# Designing a nanobody against a Synechococcus exoribonuclease II

The surface covered by the nanobody combined a helical edge, a group of strands and the loops beside them. It offered hydrophobic side chains, exposed backbone and charges of both signs. The target was exoribonuclease II from an unclassified Synechococcus, possibly just one domain of the protein.

Target sequence: MREGLTIAREDQRHWQQVWFERHQSHQWPVDFLRWLRPQDRLGLVRLDELAMDVAAECPAGSLPGDALLLRVDQVDSQCDQLRLLALAR

Starting nanobody: EVQLQASGGGLVQAGGSLRLSCAASRSISSLAQMGWYRQAPGKQRELVASITSSGSTYYPDSVKGRFAISRDNAENTVYLQMNSLKPEDTAVYYCNTLTYRAQDFWGQGTQVTVSS

All structures and outcomes here were computed, and none was measured. Residues are numbered sequentially along each chain, not by an antibody scheme. Every change was made in the binder, on the running best, and judged against that design.

## Trial 1: p.Leu98Phe

Leu98, in CDR3, lay against the target's Leu36, Arg37 and Leu42. With phenylalanine there, predicted binding was weaker, and the model could not place the binder reliably. Both residues are hydrophobic, so the ring was probably too bulky for the site.

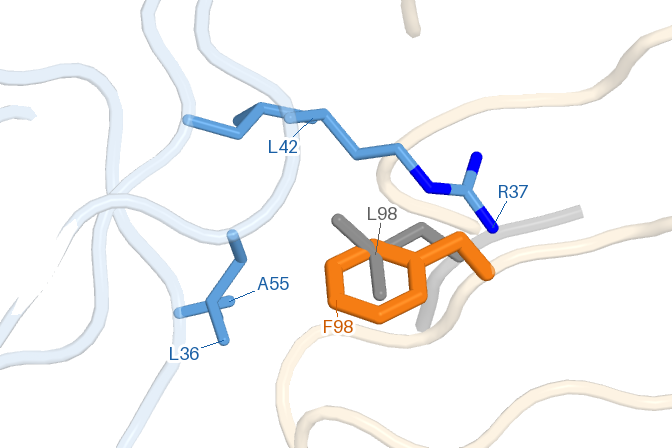
The change p.Leu98Phe near target Leu36, Arg37 and Leu42, with the old side chain gray, the new one orange and target residues blue. Dashes in these pictures mark polar contacts in a single prediction; the description keeps to bonds found in a majority of the models.

## Trial 2: p.Tyr58Leu + p.Asn96Gln

Tyr58 in CDR2 rested on the target's Gln39, while Asn96 in CDR3 hydrogen-bonded to its Arg37. Computed binding went down sharply, leaving no dependable binding geometry. Losing the ring or lengthening the amide could each have hurt, and this pairing could not separate them.

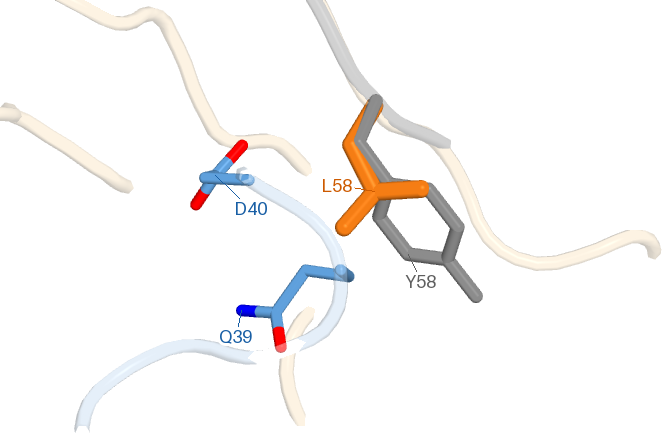
The change p.Tyr58Leu, overlaid on the earlier pose, by target Gln39 and Asp40.

## Trial 3: p.Tyr58Lys

Here lysine alone replaced the tyrosine that leaned on target Gln39. The variant was a much poorer predicted binder, and its placement was uncertain. A flexible, charged chain presumably could not supply the flat face that a ring presents to glutamine.

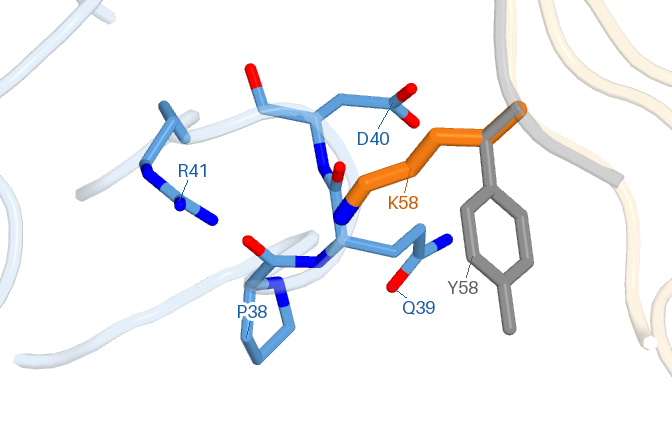
The change p.Tyr58Lys, overlaid on the earlier pose, near target Gln39, Asp40 and Arg41.

## Trial 4: p.Ala102Pro

Ala102 in CDR3 only grazed the target's Leu36, Leu44 and Ala55. Predicted affinity fell steeply, and no convincing complex emerged. Such light contacts do not explain the loss. Proline restricts the backbone and removes its amide hydrogen, so it may have distorted the loop.

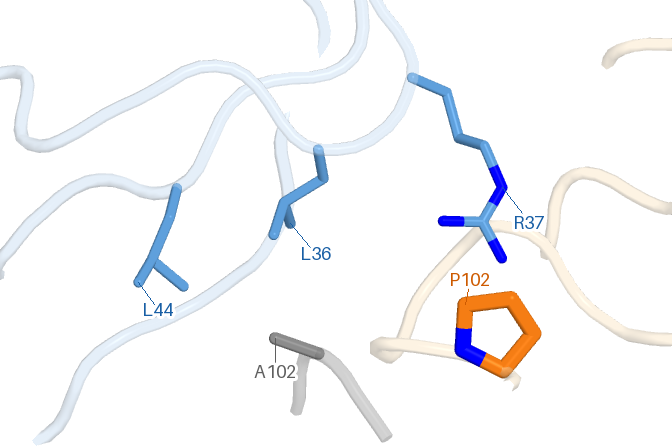
The change p.Ala102Pro, overlaid on the earlier pose, near target Leu36, Arg37 and Leu44.

## Trial 5: p.Ser29Ala + p.Asp104Asn

Ser29 in CDR1 hydrogen-bonded to the backbone of target Asp80, and Asp104 in CDR3 formed a salt bridge with target Arg37. The pair was computed to be strongly unfavorable, with no trustworthy pose. Neutralizing the salt bridge was a plausible cause, although the serine's hydroxyl disappeared at the same time.

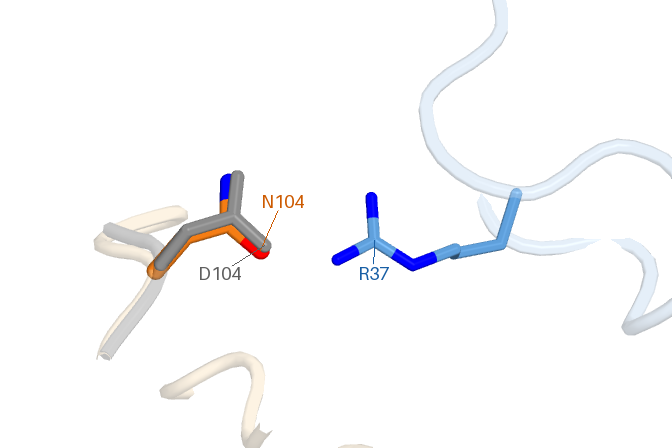
The change p.Asp104Asn, overlaid on the earlier pose, beside target Arg37.

## Trial 6: p.Ser27Thr

Ser27 in CDR1 brushed the target's Cys79 and Asp80. Predicted binding was essentially unchanged, and the change was not kept. Threonine settled against Asp80, and binder Arg101 gained packing with target Gln16. The extra methyl group seemed to fit without adding anything useful.

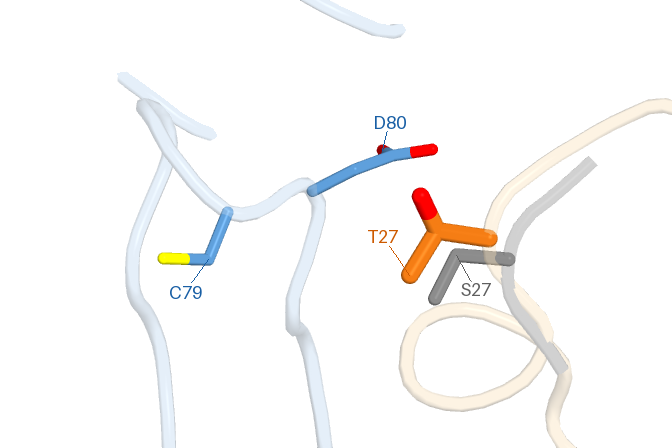
The change p.Ser27Thr beside target Cys79 and Asp80.

## Trial 7: p.Ser29Leu

Leucine replaced the CDR1 serine that bonded to the backbone of target Asp80. Predicted affinity rose, and this variant became the running best. Leu29 lay against target Gln81 and made a backbone-to-backbone hydrogen bond with target Leu82. The larger nonpolar side chain probably seated the loop where the main chains could pair, more than repaying the lost hydroxyl.

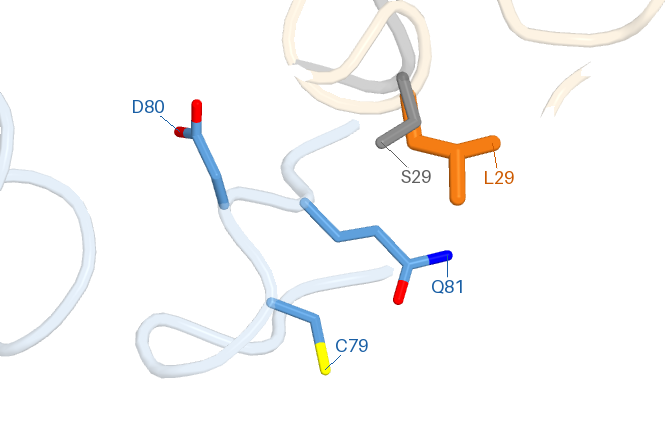
The change p.Ser29Leu near target Cys79, Asp80 and Gln81.

## Trial 8: p.Ser30Lys + p.Leu98His

Ser30 in CDR1 nestled against target Asp80, with their backbones hydrogen-bonded. Leu98 covered target Leu36, Arg37 and Leu42. Predicted binding was far weaker, and the model found no settled arrangement. Lysine may have crowded a close approach, or histidine's polar ring may have suited the leucines badly.

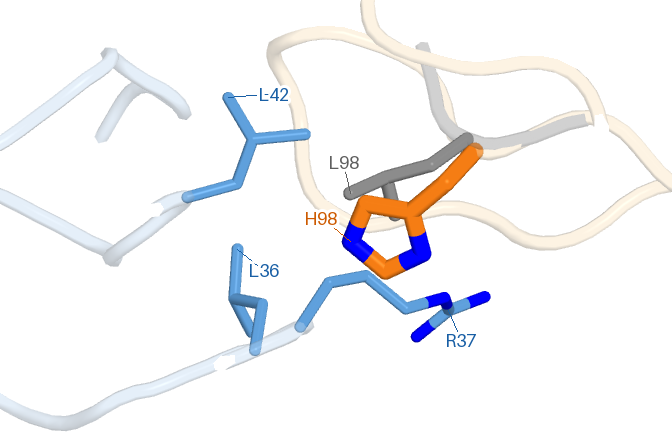
The change p.Leu98His, overlaid on the earlier pose, among target Leu36, Arg37 and Leu42.

## Trial 9: p.Gln33Asp

Gln33 in CDR1 touched the target's Arg37 and Leu42 and hydrogen-bonded to its Asp40. Computed binding went down a long way, and the pose became unreliable. Aspartate is shorter and lacks glutamine's side-chain hydrogen-bond donor. It likely faced repulsion from Asp40, despite the positive Arg37 nearby.

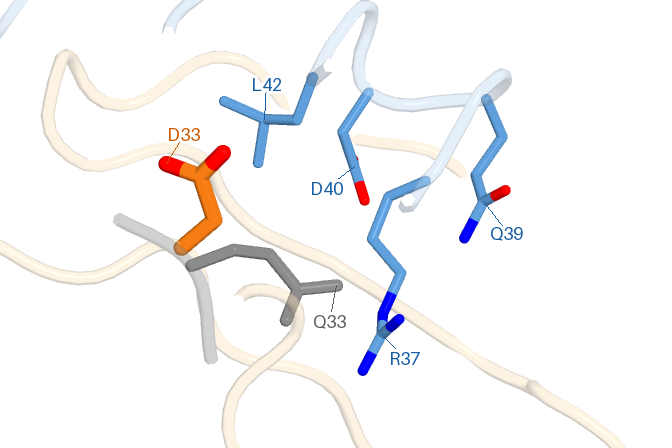
The change p.Gln33Asp, overlaid on the earlier pose, near target Arg37, Asp40 and Leu42.

## Trial 10: p.Tyr100Met

Tyr100 in CDR3 spread over target Ala55, Leu82, Arg83 and Leu84, and paired its backbone with that of Ala55. Methionine made a far poorer predicted binder that could not be docked with confidence. Hydrophobicity alone was apparently insufficient where a broad, rigid ring had been.

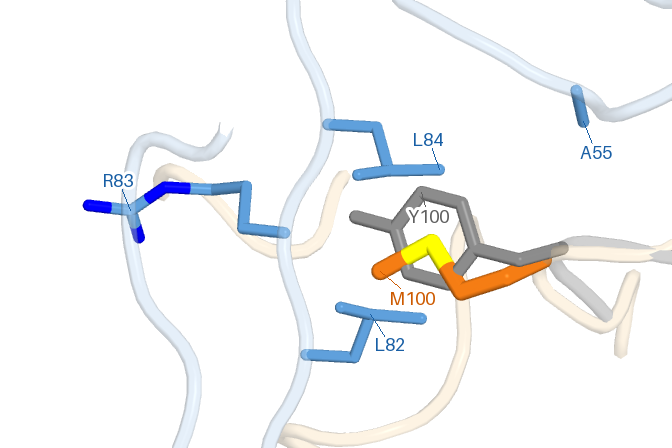
The change p.Tyr100Met, overlaid on the earlier pose, near target Ala55, Leu82 and Leu84.

## Trial 11: p.Tyr58Leu

This change, now made without a partner, removed the ring resting on target Gln39. Predicted affinity fell. Leucine still reached Gln39, and binder Ala102 gained contact with target Leu36. However, binder Ala32 came away from target Leu42, and framework Leu47 from Gln39. The ring may therefore have helped seat its neighbors, consistent with the lysine result.

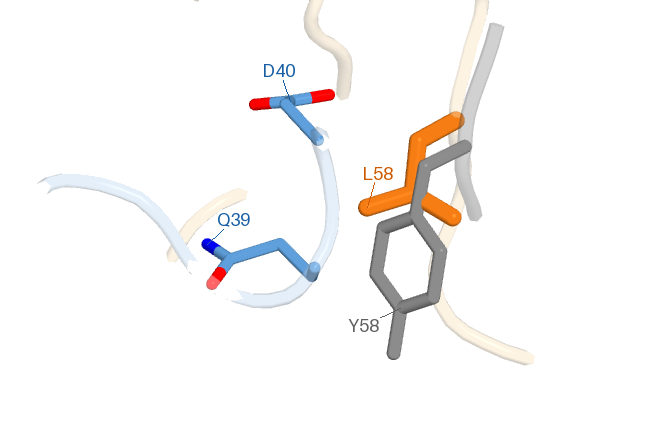
The change p.Tyr58Leu beside target Gln39 and Asp40.

## Trial 12: p.Tyr100Lys + p.Arg101Pro

Tyr100 had its backbone bond to target Ala55 and covered the Leu82 to Leu84 stretch. Its neighbor Arg101 only skimmed target Gln12, Gln16 and Met52 to Val54. Together the changes were computed to be highly unfavorable, and no credible pose remained. A charge on a hydrophobic patch and a proline within CDR3 were both possible causes.

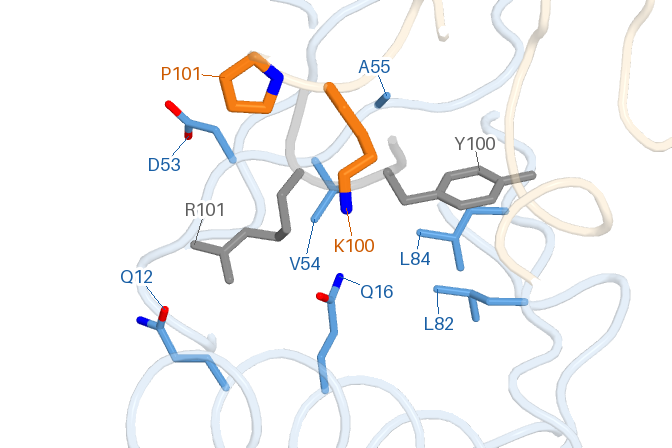
The changes p.Tyr100Lys + p.Arg101Pro, overlaid on the earlier pose, near target Gln16, Ala55 and Leu82.

## Trial 13: p.Asp104Glu

Asp104 supplied the salt bridge to target Arg37. With glutamate, predicted binding was stronger, and the change was carried forward. The bridge persisted, although binder Gln33 lost its packing with target Leu42, and Tyr100 its packing with target Ala55. The extra methylene perhaps let the charges meet more comfortably, but the contacts alone did not explain the gain.

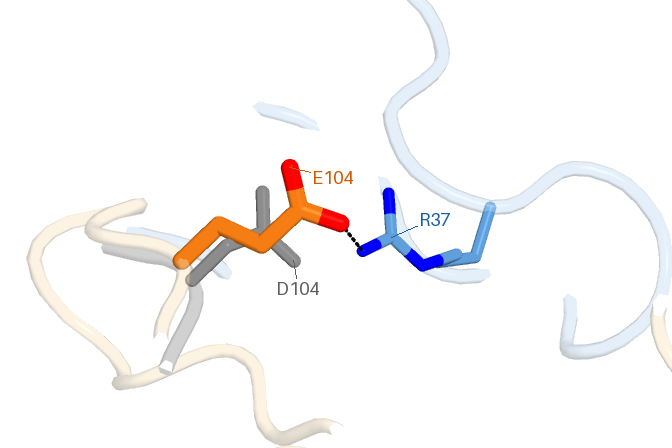
The change p.Asp104Glu beside target Arg37.

## Trial 14: p.Tyr100Trp

In the running best, Tyr100 hydrogen-bonded to target Gln16, touched Leu82 and kept its backbone bond with Ala55. Computed binding stayed about level, so tyrosine remained. Tryptophan preserved the backbone bond and contacted target Gln16, Phe20, Met52, Val54 and Leu82. Binder Gln33 regained target Leu42, but Ala32 and Leu98 lost it, and Ser27 lost a bond to target Asp80. Gains and losses seemingly cancelled.

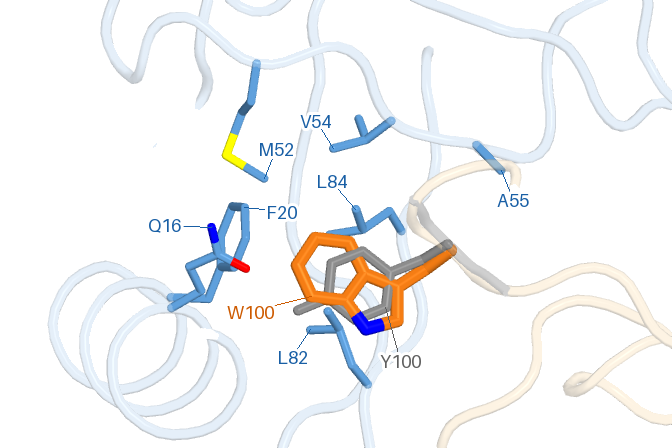
The change p.Tyr100Trp among target Gln16, Phe20, Met52, Val54 and Leu82.

## Trial 15: p.Ser30Arg

Ser30 sat close against target Asp80, backbone bonded to backbone. Predicted affinity fell heavily, and the binder's position was left in doubt. Although arginine can pair with aspartate, this spot probably lacked room for a long, positive side chain. That reading also fitted the earlier variant containing Lys30.

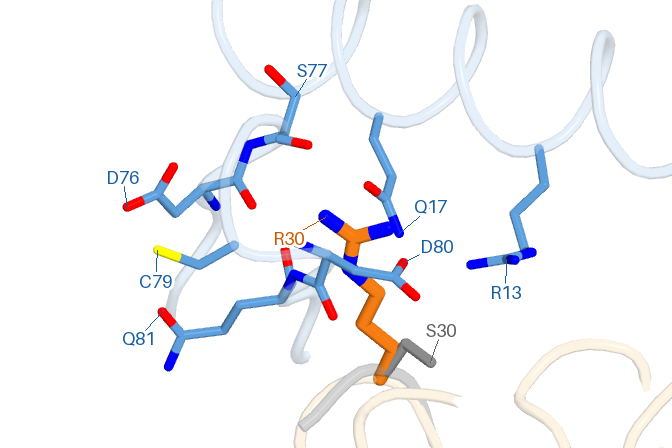
The change p.Ser30Arg, overlaid on the earlier pose, near target Arg13, Asp80 and Gln81.

## Trial 16: p.Arg101Trp + p.Gln103Arg

Arg101 now hydrogen-bonded to target Gln16 and touched Met52, but lay near the like-charged Arg9. Gln103, also in CDR3, had only marginal contact with Arg9. The double variant was a better predicted binder and became the running best.

Trp101 kept a hydrogen bond to Gln16 and lay against target Arg13, Gln16 and Leu82, whereas Arg103 made no lasting contact. Binder Ser53 exchanged packing for a hydrogen bond with target Arg83. Trading repulsion for aromatic packing at position 101 was a plausible explanation, though neither change was tested alone.

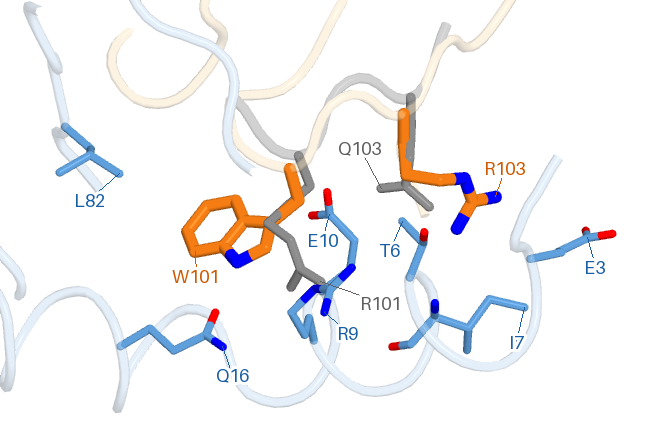
The changes p.Arg101Trp + p.Gln103Arg near target Arg9, Gln16 and Leu82.

## Trial 17: p.Leu98Val + p.Tyr100Trp

At this stage Leu98 touched target Leu36 and Arg37, while Tyr100 again covered Ala55 and Leu82 to Leu84. Computed binding went up, and both changes were kept.

Val98 contacted Arg37 and Leu42. Trp100 retained the tyrosine's contacts, including the Ala55 backbone bond, and added target Ala56 and a hydrogen bond to the Leu82 backbone. Framework Tyr37 gained a hydrogen bond to target Arg37, while Ser27 lost one to target Asp80. Tryptophan alone had made no real difference in an earlier background. The smaller valine may have helped accommodate it, but the credit could not be divided.

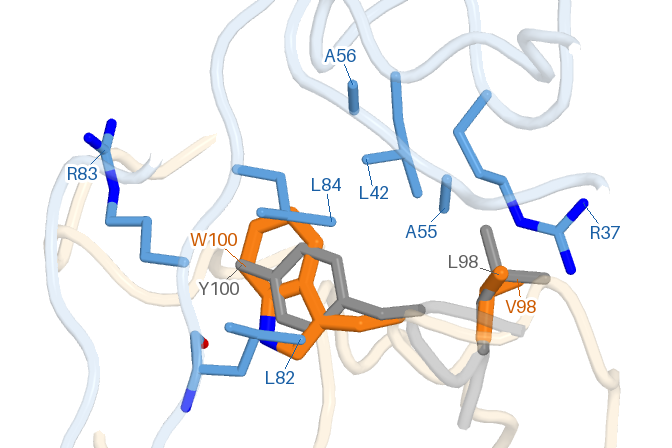
The changes p.Leu98Val + p.Tyr100Trp near target Arg37, Leu42, Ala55 and Leu82.

## Trial 18: p.Glu104Ser

Glu104 held the salt bridge with target Arg37. Serine made predicted binding much weaker, with no well-defined complex. A short, neutral side chain cannot form that bridge. Together with the glutamate and asparagine variants, this suggested that the negative charge mattered greatly.

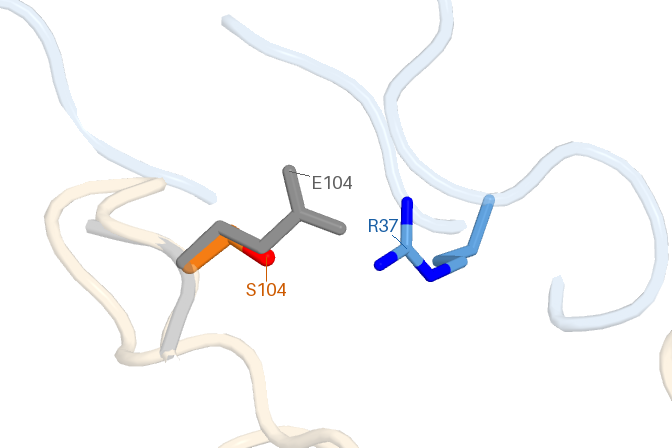
The change p.Glu104Ser, overlaid on the earlier pose, beside target Arg37.

## Trial 19: p.Arg26Met + p.Leu29Gln

Arg26 in CDR1 lay against target Arg13 despite their like charges. Leu29 touched target Gln81 and paired its backbone with Leu82. The combination was computed to be very unfavorable and was discarded.

Met26 merely grazed target Asp80. Gln29 still touched Gln81 but lost the backbone bond, and binder Ser27 shifted its hydrogen bond from target Cys79 to Asp80. CDR1 had apparently slipped, outweighing any relief from repulsion, though either change could have been responsible.

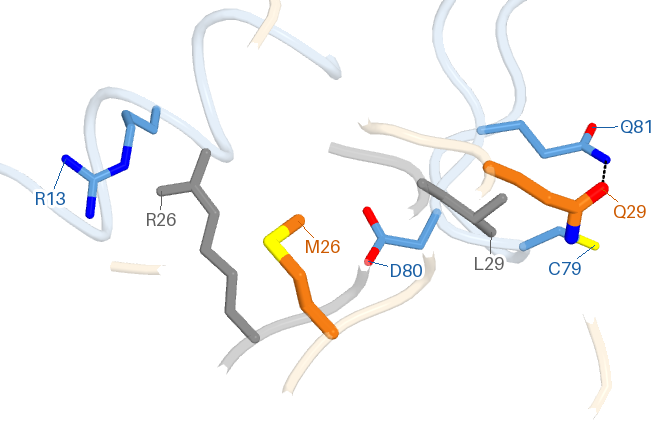
The changes p.Arg26Met + p.Leu29Gln near target Arg13, Asp80 and Gln81.

## The resulting design

The overall best came from trial 17 and carried p.Ser29Leu + p.Leu98Val + p.Tyr100Trp + p.Arg101Trp + p.Gln103Arg + p.Asp104Glu. It was a far better predicted binder than the starting nanobody, and its interface was modelled with confidence.

Final nanobody: EVQLQASGGGLVQAGGSLRLSCAASRSILSLAQMGWYRQAPGKQRELVASITSSGSTYYPDSVKGRFAISRDNAENTVYLQMNSLKPEDTAVYYCNTVTWWAREFWGQGTQVTVSS

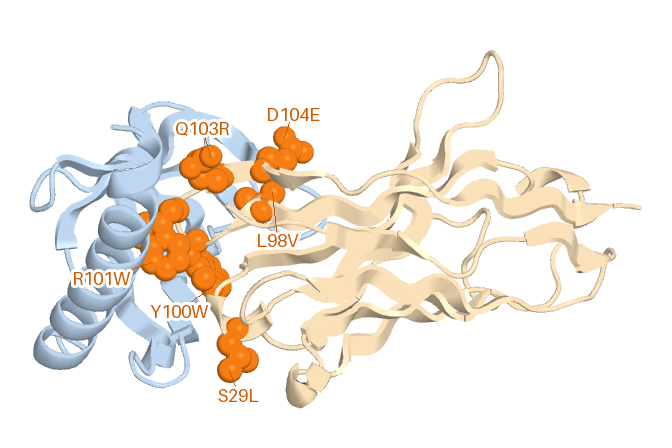
The whole final complex, with the target pale blue, the binder pale orange and side chains that differ from the start as orange spheres.

## What this target wants from a binder

The predictions favored an acidic residue at binder position 104, preferably glutamate, facing target Arg37. Binder Asn96 and Tyr37 also hydrogen-bonded to that arginine. Beside it, position 98 suited an aliphatic side chain, leucine or valine.

Position 100 favored an aromatic ring over the target's strands, with its backbone bonded to Ala55. The best design also placed tryptophan at 101, against the target's helix, although that change came in a pair. Along the target's Asp80 to Leu82 stretch, the predictions preferred leucine at binder position 29 and the small serine at 30, both making backbone bonds. The target's Gln39 and Asp40 were best served by keeping binder Tyr58 and Gln33, respectively.

The predictions argued against removing the charge at 104, giving up the ring at 58 or 100, and putting a ring at 98. They also disfavored an acid at 33, a long basic side chain at 30, and proline in the middle of CDR3.